# Fitting a nanobody to the strands and loops of a PqqD family protein

The site on this Sinomonas PqqD family protein poses a mixed chemical problem. Its strands are rich in leucine, valine and alanine, while the adjoining loops bring glycines, polar side chains and charges. A binder has to cover greasy surface without stranding polar groups away from water.

Target sequence: MMPIWRRSGLVAEVLGDGGESVALLNLRANRPIVLKGSAMVIWSLVDGVRTDGDILAELRDEYGTEAPPDLEAQLAAFLGQLAEQGLVEAVPAETVEPEAAR

Starting nanobody: QVQLVETGGGLVQAGGSLRLSCVASGGTFSIYGLGWFRQAPGKERDFVAGIILSSNRTYYQDSVKGRFTISRDNAKNTVYLQMNSLKPEDTAVYYCKAVITRAEGPFELNVVWGRGTLVTVSS

A model of the two together, with the target as the first chain:
């Protein structure tokens, strides 16, 4: 079961220096987190619709043949770190009905 | 030198209401988040309610949902906490928190806290 990832609602967000970084702070926390590079790409893909498998697929398309062989493990670790900082949440996808059934 | 000042605390009987205010002032800054926290005697400071300004969404601790309402006045850099149906367990020092950027200095999110205002709910 691959969870859907969504951003926590309590996160203040601001883009830095022409969009090259994003500063994030959960209102419950006191120390901001700054994301750059591929971390920003992952953040952009956490949208409450994509599973970790969906995010992984997008990253593989982005990297092409240069994707690290342990990309899946790196993504899982990174999403876990963001969750520990209260920036993202994993939710089960089990309640999603097939679009064709409705 | 951004400062937050809370007002509106006091003594109230259970079932009563209070309205807390928090005014942000000092220097030039932009606000990205505002929240209320409380600390009861012998307890850690705990989240009560918050608002994220970009989305204008509000969030509440479960124990206060339906009783407390956070709101803000953009023109006055002010956040409010309307507290209704107060209970003795709501007794605490209430703190305002802001997440800001300053116009001067490095571009980064900063946390600012108020001094707190005491709310006492008697049975």
């Amino acid at each position: 079961m691959m969870p859907i990832w969504r951003r926590s609602g309590l996160v203040a967000e601001v883009l830095g220096d022409g969009g090259e970084s994003v500063a994030l702070l959960n209102l419950r926390a006191n120390r901001p987190i700054v994301l750059k590079g591929s971390a920003m790409v992952i953040w952009s893909l956490v949208d409450g619709v994509r599973t970790d498998g969906d995010i992984l697929a997008e990253l593989r398309d982005e990297y092409g043949t240069e994707a690290p062989p342990d990309l899946e493990a790196q993504l899982a670790a990174f999403l876990g770190q963001l969750a520990e900082q209260g920036l993202v949440e994993a939710v089960p996808a089990e309640t999603v009905e097939p679009e064709a059934a409705r | 030198q951004v400062q937050l000042v809370e007002t509106g605390g006091g003594l109230v009987q259970a079932g009563g209401s209070l309205r807390l205010s928090c005014v942000a002032s000092g220097g030039t800054f932009s606000i990205y988040g505002l929240g209320w926290f409380r600390q009861a005697p012998g307890k850690e400071r705990d989240f009560v309610a918050g608002i994220i300004l970009s989305s204008n969404r509000t969030y509440y601790q479960d124990s206060v949902k339906g009783r407390f309402t956070i709101s803000r006045d953009n023109a006055k850099n002010t956040v409010y906490l309307q507290m209704n149906s107060l209970k003795p367990e709501d007794t605490a020092v209430y703190y305002c928190k802001a997440v800001i950027t300053r116009a001067e200095g490095p571009f980064e999110l900063n946390v600012v806290w108020g001094r707190g205002t005491l709310v006492t709910v008697s049975s």

Numbering is sequential along each chain and follows no antibody scheme. All structures and outcomes here are computed predictions, untested by experiment. Each trial makes its swaps in the running best, initially the starting nanobody.

## Trial 1: K to Y at position 97, V to F at position 99

In the binder's CDR3 loop, K97 lies against target L27 and hydrogen-bonds to N30 and the backbone of L27 and A29. Its neighbour V99 touches target A12 and L25. The variant scores far below the starting design and has no reliable pose. Tyrosine probably cannot reproduce lysine's backbone bonds, and either ring may crowd the interface.

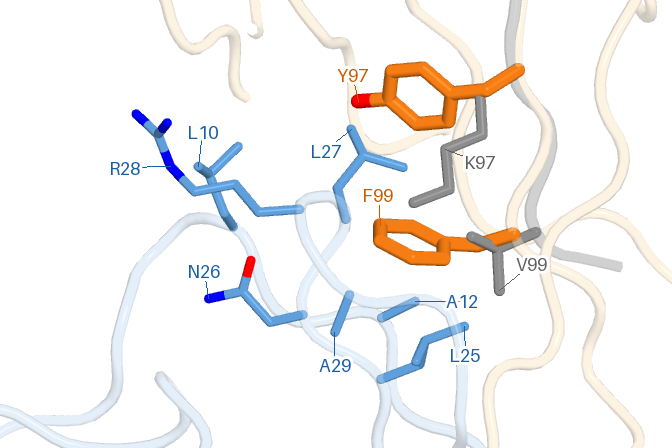
The swaps at 97 and 99 are overlaid on the earlier pose near target A12, L25 and L27, with old side chains gray, new ones orange and the target blue. Throughout, dashed lines are the polar contacts of just the one model drawn; the text follows the consensus of the predictions, so the two can differ.

## Trial 2: Y to K at position 59, K to S at position 97

Binder Y59, in CDR2, covers target G9 and L10 and bonds to the G9 backbone, while K97 holds the loop around target L27. This pair underperforms badly in silico, leaving the placement uncertain. Serine is likely too short to replace K97, though losing the ring at 59 may also matter.

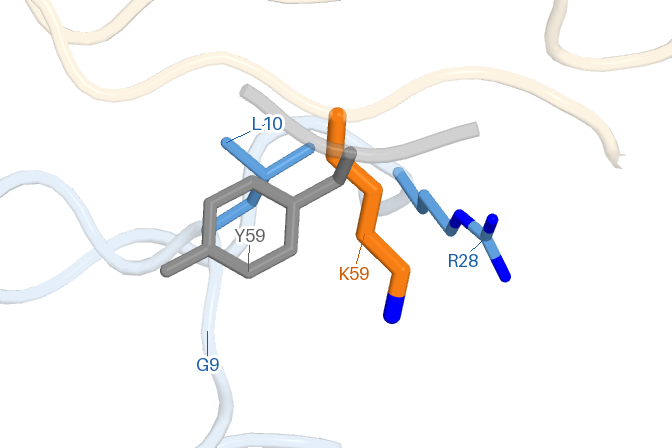
K replaces Y at position 59 beside target G9, L10 and R28.

## Trial 3: V to I at position 99, V to I at position 111

These CDR3 valines meet target A12 and L25 (V99) and N30 (V111). The variant outperforms the running best in silico and takes its place. I99 additionally reaches target L27, and I111 reaches L25. The added carbons plausibly fill space around these leucines, outweighing the loss of K97's bond to target N30.

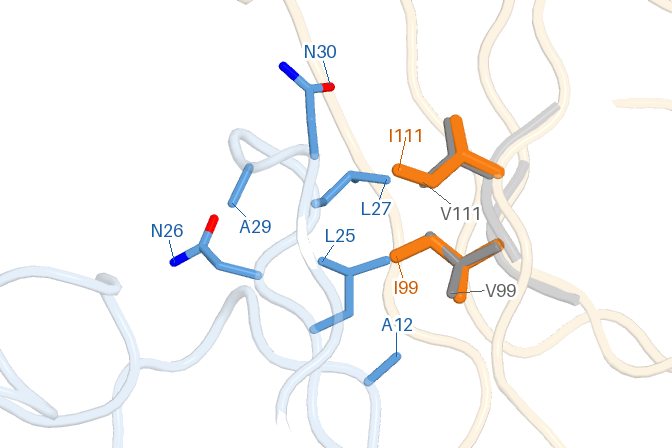
I replaces V at positions 99 and 111 near target L25, L27 and N30.

## Trial 4: I to H at position 52, L to Y at position 109

Binder I52 rests on target L10 and V11, and L109 nestles among target V14, A23, L24, L25 and P32. The result scores far below the running best, with no trustworthy complex. Both swaps put polar rings on largely nonpolar surface, so either could be responsible.

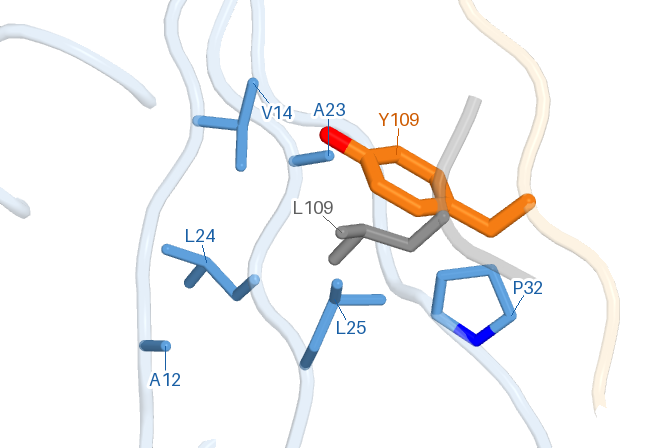
Y replaces L at position 109 among target V14, A23, L24 and L25.

## Trial 5: G to A at position 33, S to K at position 55

G33, in CDR1, only grazes target L27, and S55, in CDR2, has no consistent partner. The pair scores above the running best, and both swaps are carried forward. K55 bonds to the target's G9 backbone, A33 brushes A12 and L27, and the binder's framework residue F37 gains contact with L27. Lysine's reach and alanine's stiffer backbone are both possible explanations.

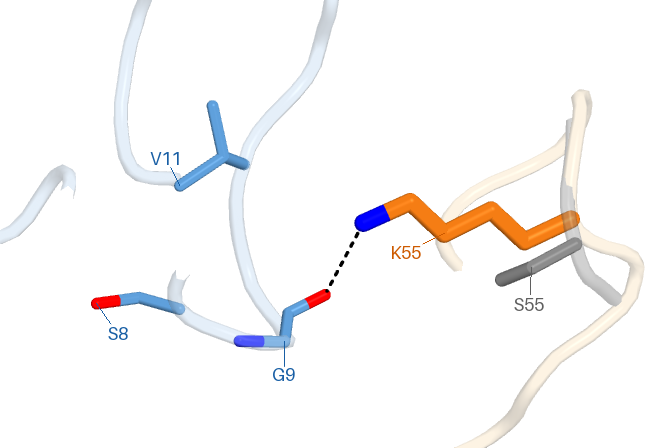
K replaces S at position 55 beside target S8, G9 and V11.

## Trial 6: I to V at position 99, F to Y at position 107

Binder I99 spans target A12, L25 and L27, while F107, also in CDR3, lies along target V14, L15 and G16. In silico, the variant underperforms the running best. V99 keeps only L25, and Y107 only G16. Thinner nonpolar coverage at either position could account for the drop.

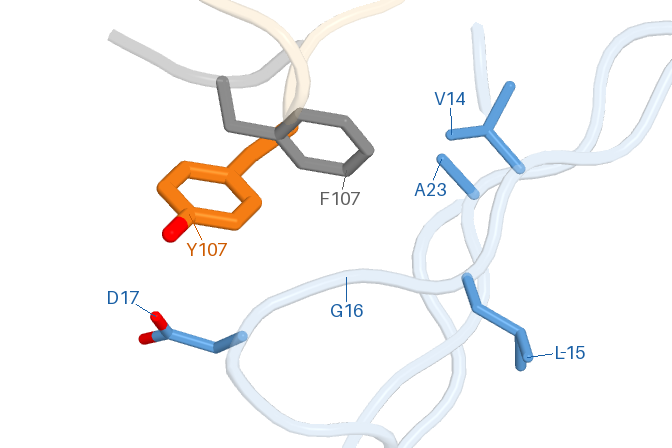
Y replaces F at position 107 near target V14, L15, G16 and D17.

## Trial 7: A to K at position 33, Y to H at position 59

Binder A33 sits lightly against target A12 and L27, and Y59 bonds to the G9 backbone beside L10. The design scores far below the running best and cannot be placed with confidence. A long, charged lysine may not fit where alanine sat, and histidine lacks tyrosine's reach.

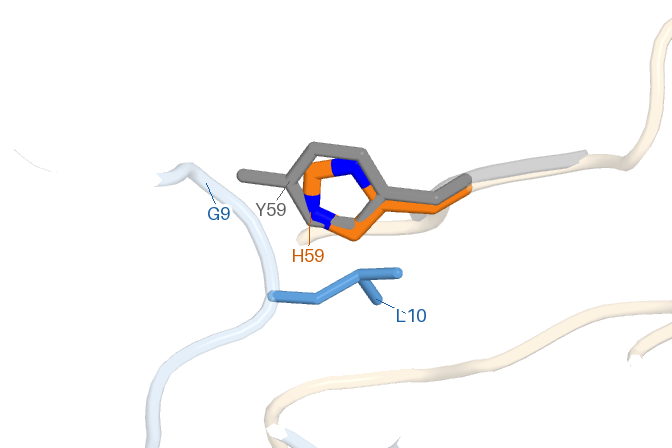
H replaces Y at position 59, overlaid on the earlier pose by target G9 and L10.

## Trial 8: K to I at position 55, L to S at position 109

Binder K55 donates a hydrogen bond to target G9, and L109 covers the patch around target V14 and L25. The variant underperforms by a wide margin in silico, without a dependable pose. Isoleucine's side chain cannot make that bond, and serine would probably leave the greasy patch poorly filled.

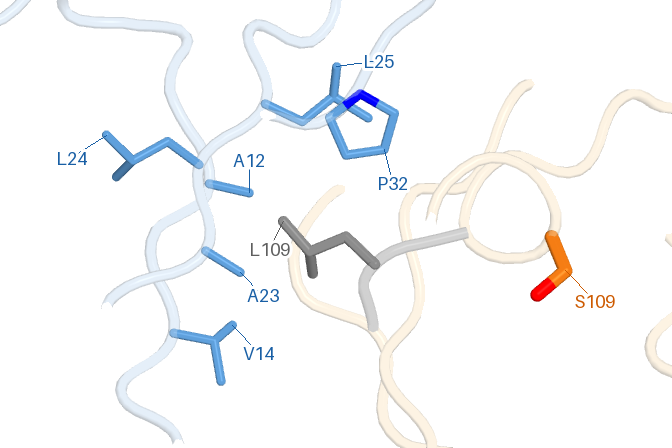
S replaces L at position 109, overlaid on the earlier pose near target V14, A23 and L25.

## Trial 9: Y to N at position 59, I to V at position 111

Binder Y59 engages target G9 and L10, while I111 touches target L25 and N30. Together the swaps score below the running best. N59 retains only L10, and V111 only N30. Elsewhere in the binder, K55 loses its G9 bond and F37 leaves L27, while R57 settles against G9 and K97 regains its N30 bond. The losses apparently outweigh these gains.

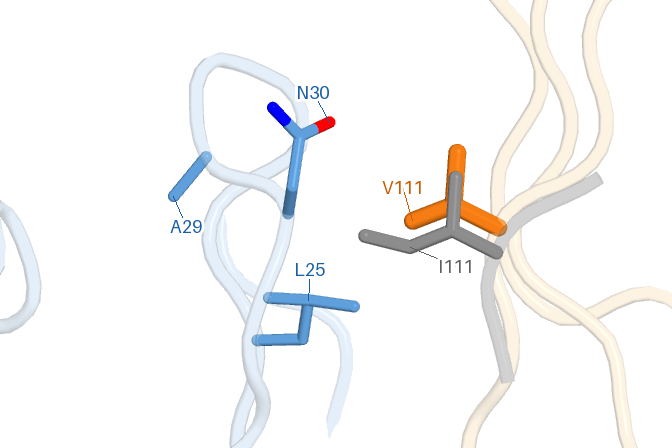
V replaces I at position 111 beside target L25, A29 and N30.

## Trial 10: G to N at position 105, F to Y at position 107

G105, in CDR3, makes no lasting contact, and F107 lies along target V14, L15 and G16. This variant outperforms the running best in silico, so both swaps stay. Y107 meets target G16 and D17, while N105 remains unengaged. A hydroxyl may suit the polar surroundings of D17, and N105 may reshape the loop. Since Y107 also appears in trial 6, its value may depend on its companions.

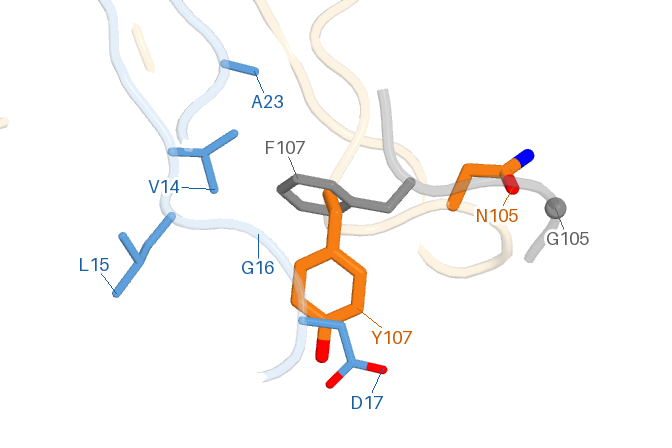
N at position 105 and Y at position 107 are shown with target V14, G16 and D17.

## Trial 11: I to F at position 51, Y to L at position 107

I51, in CDR2, skims target L27, and Y107 rests on target G16 and D17. The variant scores below the running best. F51 finds no regular partner, and L107 keeps only G16. Losing D17 may contribute, or the larger residue at 51 may disturb the nanobody itself.

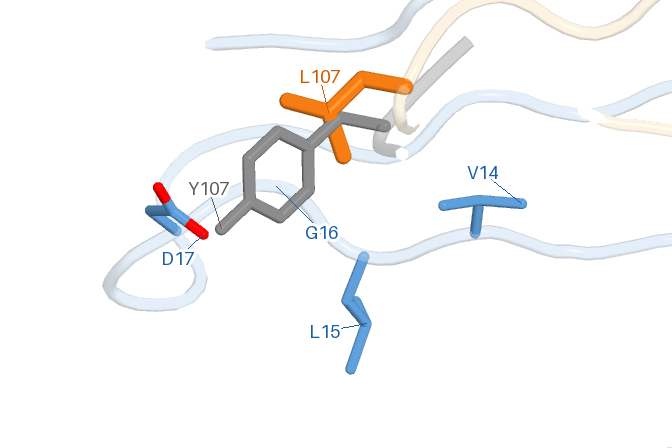
L replaces Y at position 107 near target G16 and D17.

## Trial 12: Y to T at position 59, Y to T at position 107

These binder tyrosines cover separate target loops, Y59 at G9 and L10, and Y107 at G16 and D17. The variant scores about level with the running best, which is retained. T59 touches only L10 and T107 only G16, while binder R57 moves against G9, perhaps compensating. Neither ring seems indispensable, and losing D17 alone is an unconvincing explanation for trial 11.

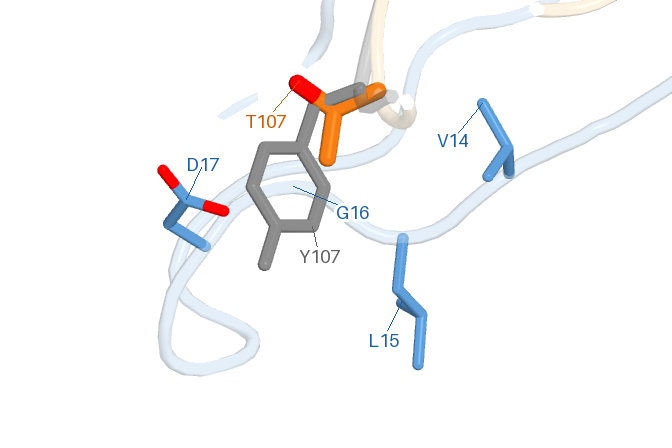
T replaces Y at position 107 near target G16 and D17.

## Trial 13: T to V at position 101, L to I at position 109

T101, in CDR3, just reaches target V14, and L109 contacts target V14, A23, L24 and L25. The pair underperforms the running best in silico. V101 presses more firmly on V14, I109 trades L24 for target P32, and K97 recovers its N30 bond. The contacts do not clearly explain the decline, although isoleucine's branching may fit less well.

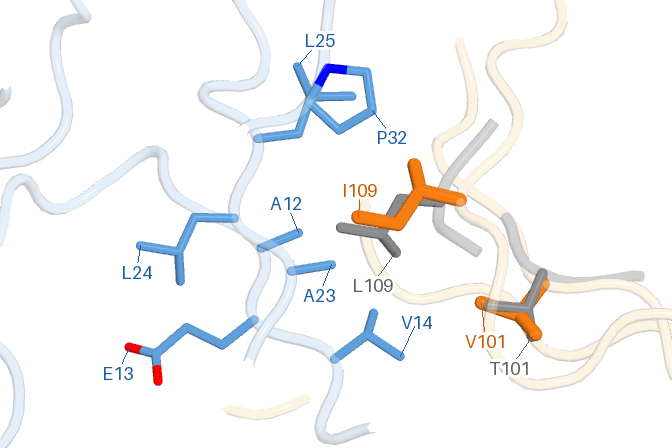
V at position 101 and I at position 109 are shown near target V14, A23, L24 and P32.

## Trial 14: A to Y at position 33, Y to N at position 59

Binder A33 lightly meets target A12 and L27, and Y59 lies over target G9 and L10. This design scores far below the running best, and no convincing pose emerges. Because N59 still allows a defined complex in trial 9, bulk at 33 is the likelier problem.

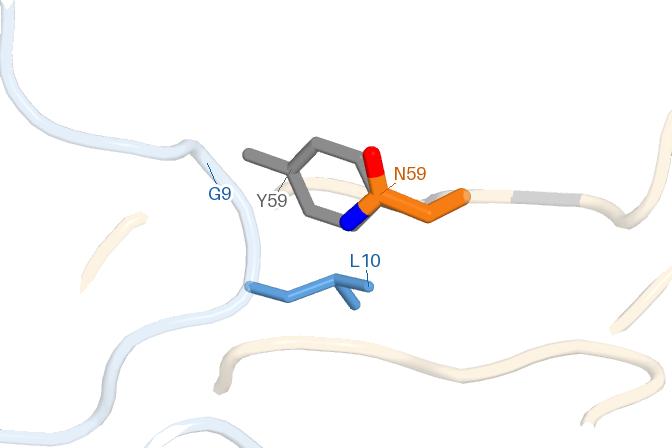
N replaces Y at position 59, overlaid on the earlier pose by target G9 and L10.

## Trial 15: I to V at position 52, I to N at position 99

Binder I52 covers target L10 and V11, and I99 covers target A12, L25 and L27. In silico the variant underperforms severely, with its position unresolved. Asparagine would probably bury an amide among nonpolar groups, while valine shortens the reach at 52.

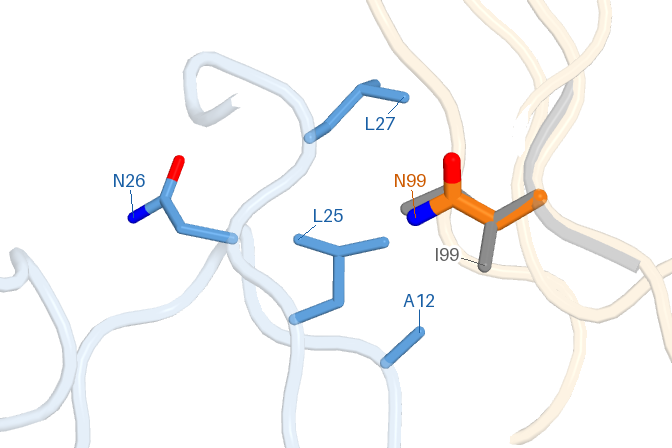
N replaces I at position 99, overlaid on the earlier pose near target A12, L25 and L27.

## Trial 16: G to Q at position 50, Y to H at position 107

G50, in CDR2, has faint contact with target L27, and Y107 meets target G16 and D17. The combination scores far below the running best and yields no credible pose. Position 107 accepts quite different residues in other trials, so suspicion falls on glutamine crowding the space near L27.

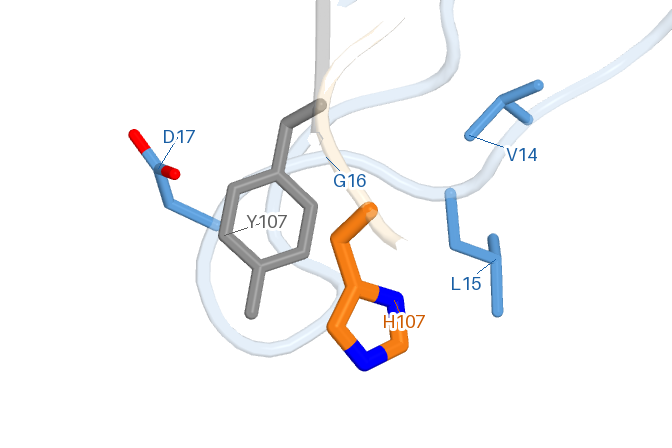
H replaces Y at position 107 near target G16 and D17.

## Trial 17: I to Y at position 52, K to F at position 97

Binder I52 sits against target L10 and V11, while K97 bonds to the backbone of target L27 and A29. The variant underperforms heavily in silico, and its docking is uncertain. Phenylalanine's ring cannot supply those bonds, and tyrosine may be too bulky at 52.

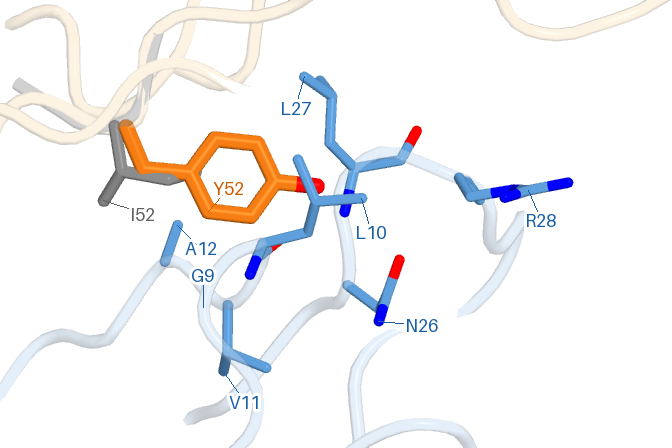
Y replaces I at position 52, overlaid on the earlier pose near target L10, V11 and L27.

## Trial 18: N to G at position 56, A to E at position 103

Neither N56 in CDR2 nor A103 in CDR3 has a steady target partner. The variant scores about the same as the running best and is not kept. G56 and E103 also stay clear of the target, which probably explains the indifference.

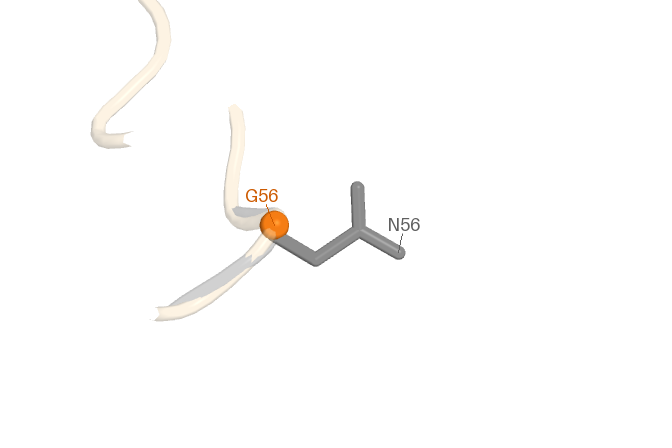
G replaces N at position 56, with no target residue close enough to draw.

## Trial 19: Y to M at position 32, K to S at position 55

Binder Y32, in CDR1, leans on target V14, and K55 now bonds to the backbone of target S8 and G9. The variant roughly matches the running best in silico, without replacing it. M32 only brushes target A12 and E13, and S55 disengages. Binder I52 loses V11 while L109 gains A12. The K55 bonds therefore appear dispensable, at least alongside M32.

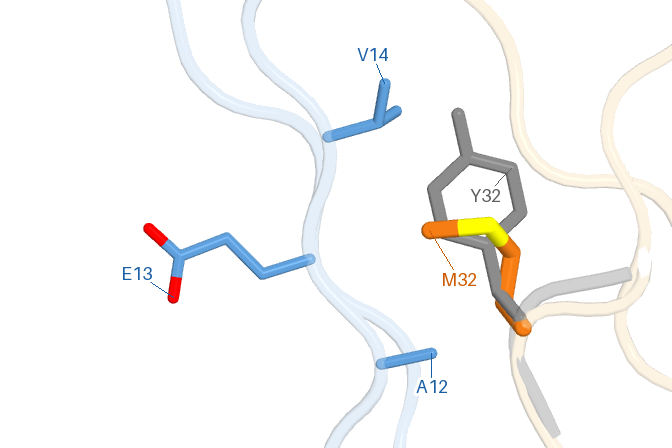
M replaces Y at position 32 near target A12, E13 and V14.

## The resulting design

The overall best is the design from trial 10, carrying A33, K55, I99, N105, Y107 and I111. It scores far above the starting nanobody, and its interface is predicted with confidence.

Final nanobody: QVQLVETGGGLVQAGGSLRLSCVASGGTFSIYALGWFRQAPGKERDFVAGIILSKNRTYYQDSVKGRFTISRDNAKNTVYLQMNSLKPEDTAVYYCKAIITRAENPYELNIVWGRGTLVTVSS

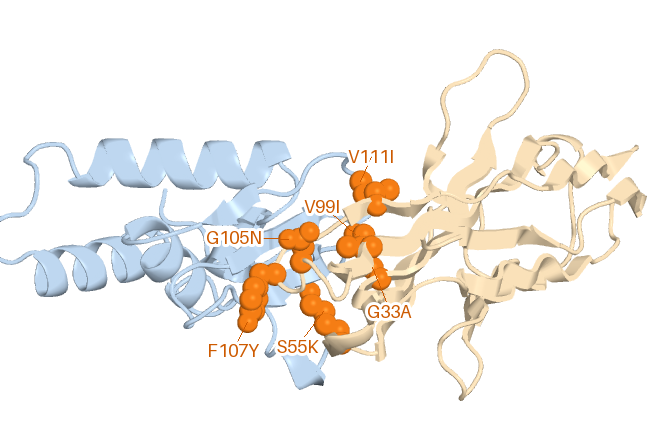
The whole final complex shows the target in pale blue, the binder in pale orange and the changed side chains as orange spheres.

## What this target wants from a binder

The predictions favor medium-sized aliphatic side chains over the target's nonpolar surface: binder I99 and I111 around L25, L109 across V14, A23, L24 and L25, and I52 against L10 and V11. They also favor K97, whose long, amine-tipped chain reaches the backbone of target L27 and A29. Every variant replacing it fares far worse. Framework F37 and F47 flank target R28 and also touch L27 and L10 respectively, though neither is varied.

The edges look more forgiving. Binder Y32 on target V14, K55 and Y59 at the G9 loop, and Y107 at G16 and D17 belong to the best design, but each is replaced in a variant that scores about as well.

The predictions argue against large residues at binder positions 33 and 50, against polar groups or rings at 52, 99 and 109, and against giving up K97. Because the swaps all come in pairs, these preferences are inferred from combinations and remain unproven for any single position.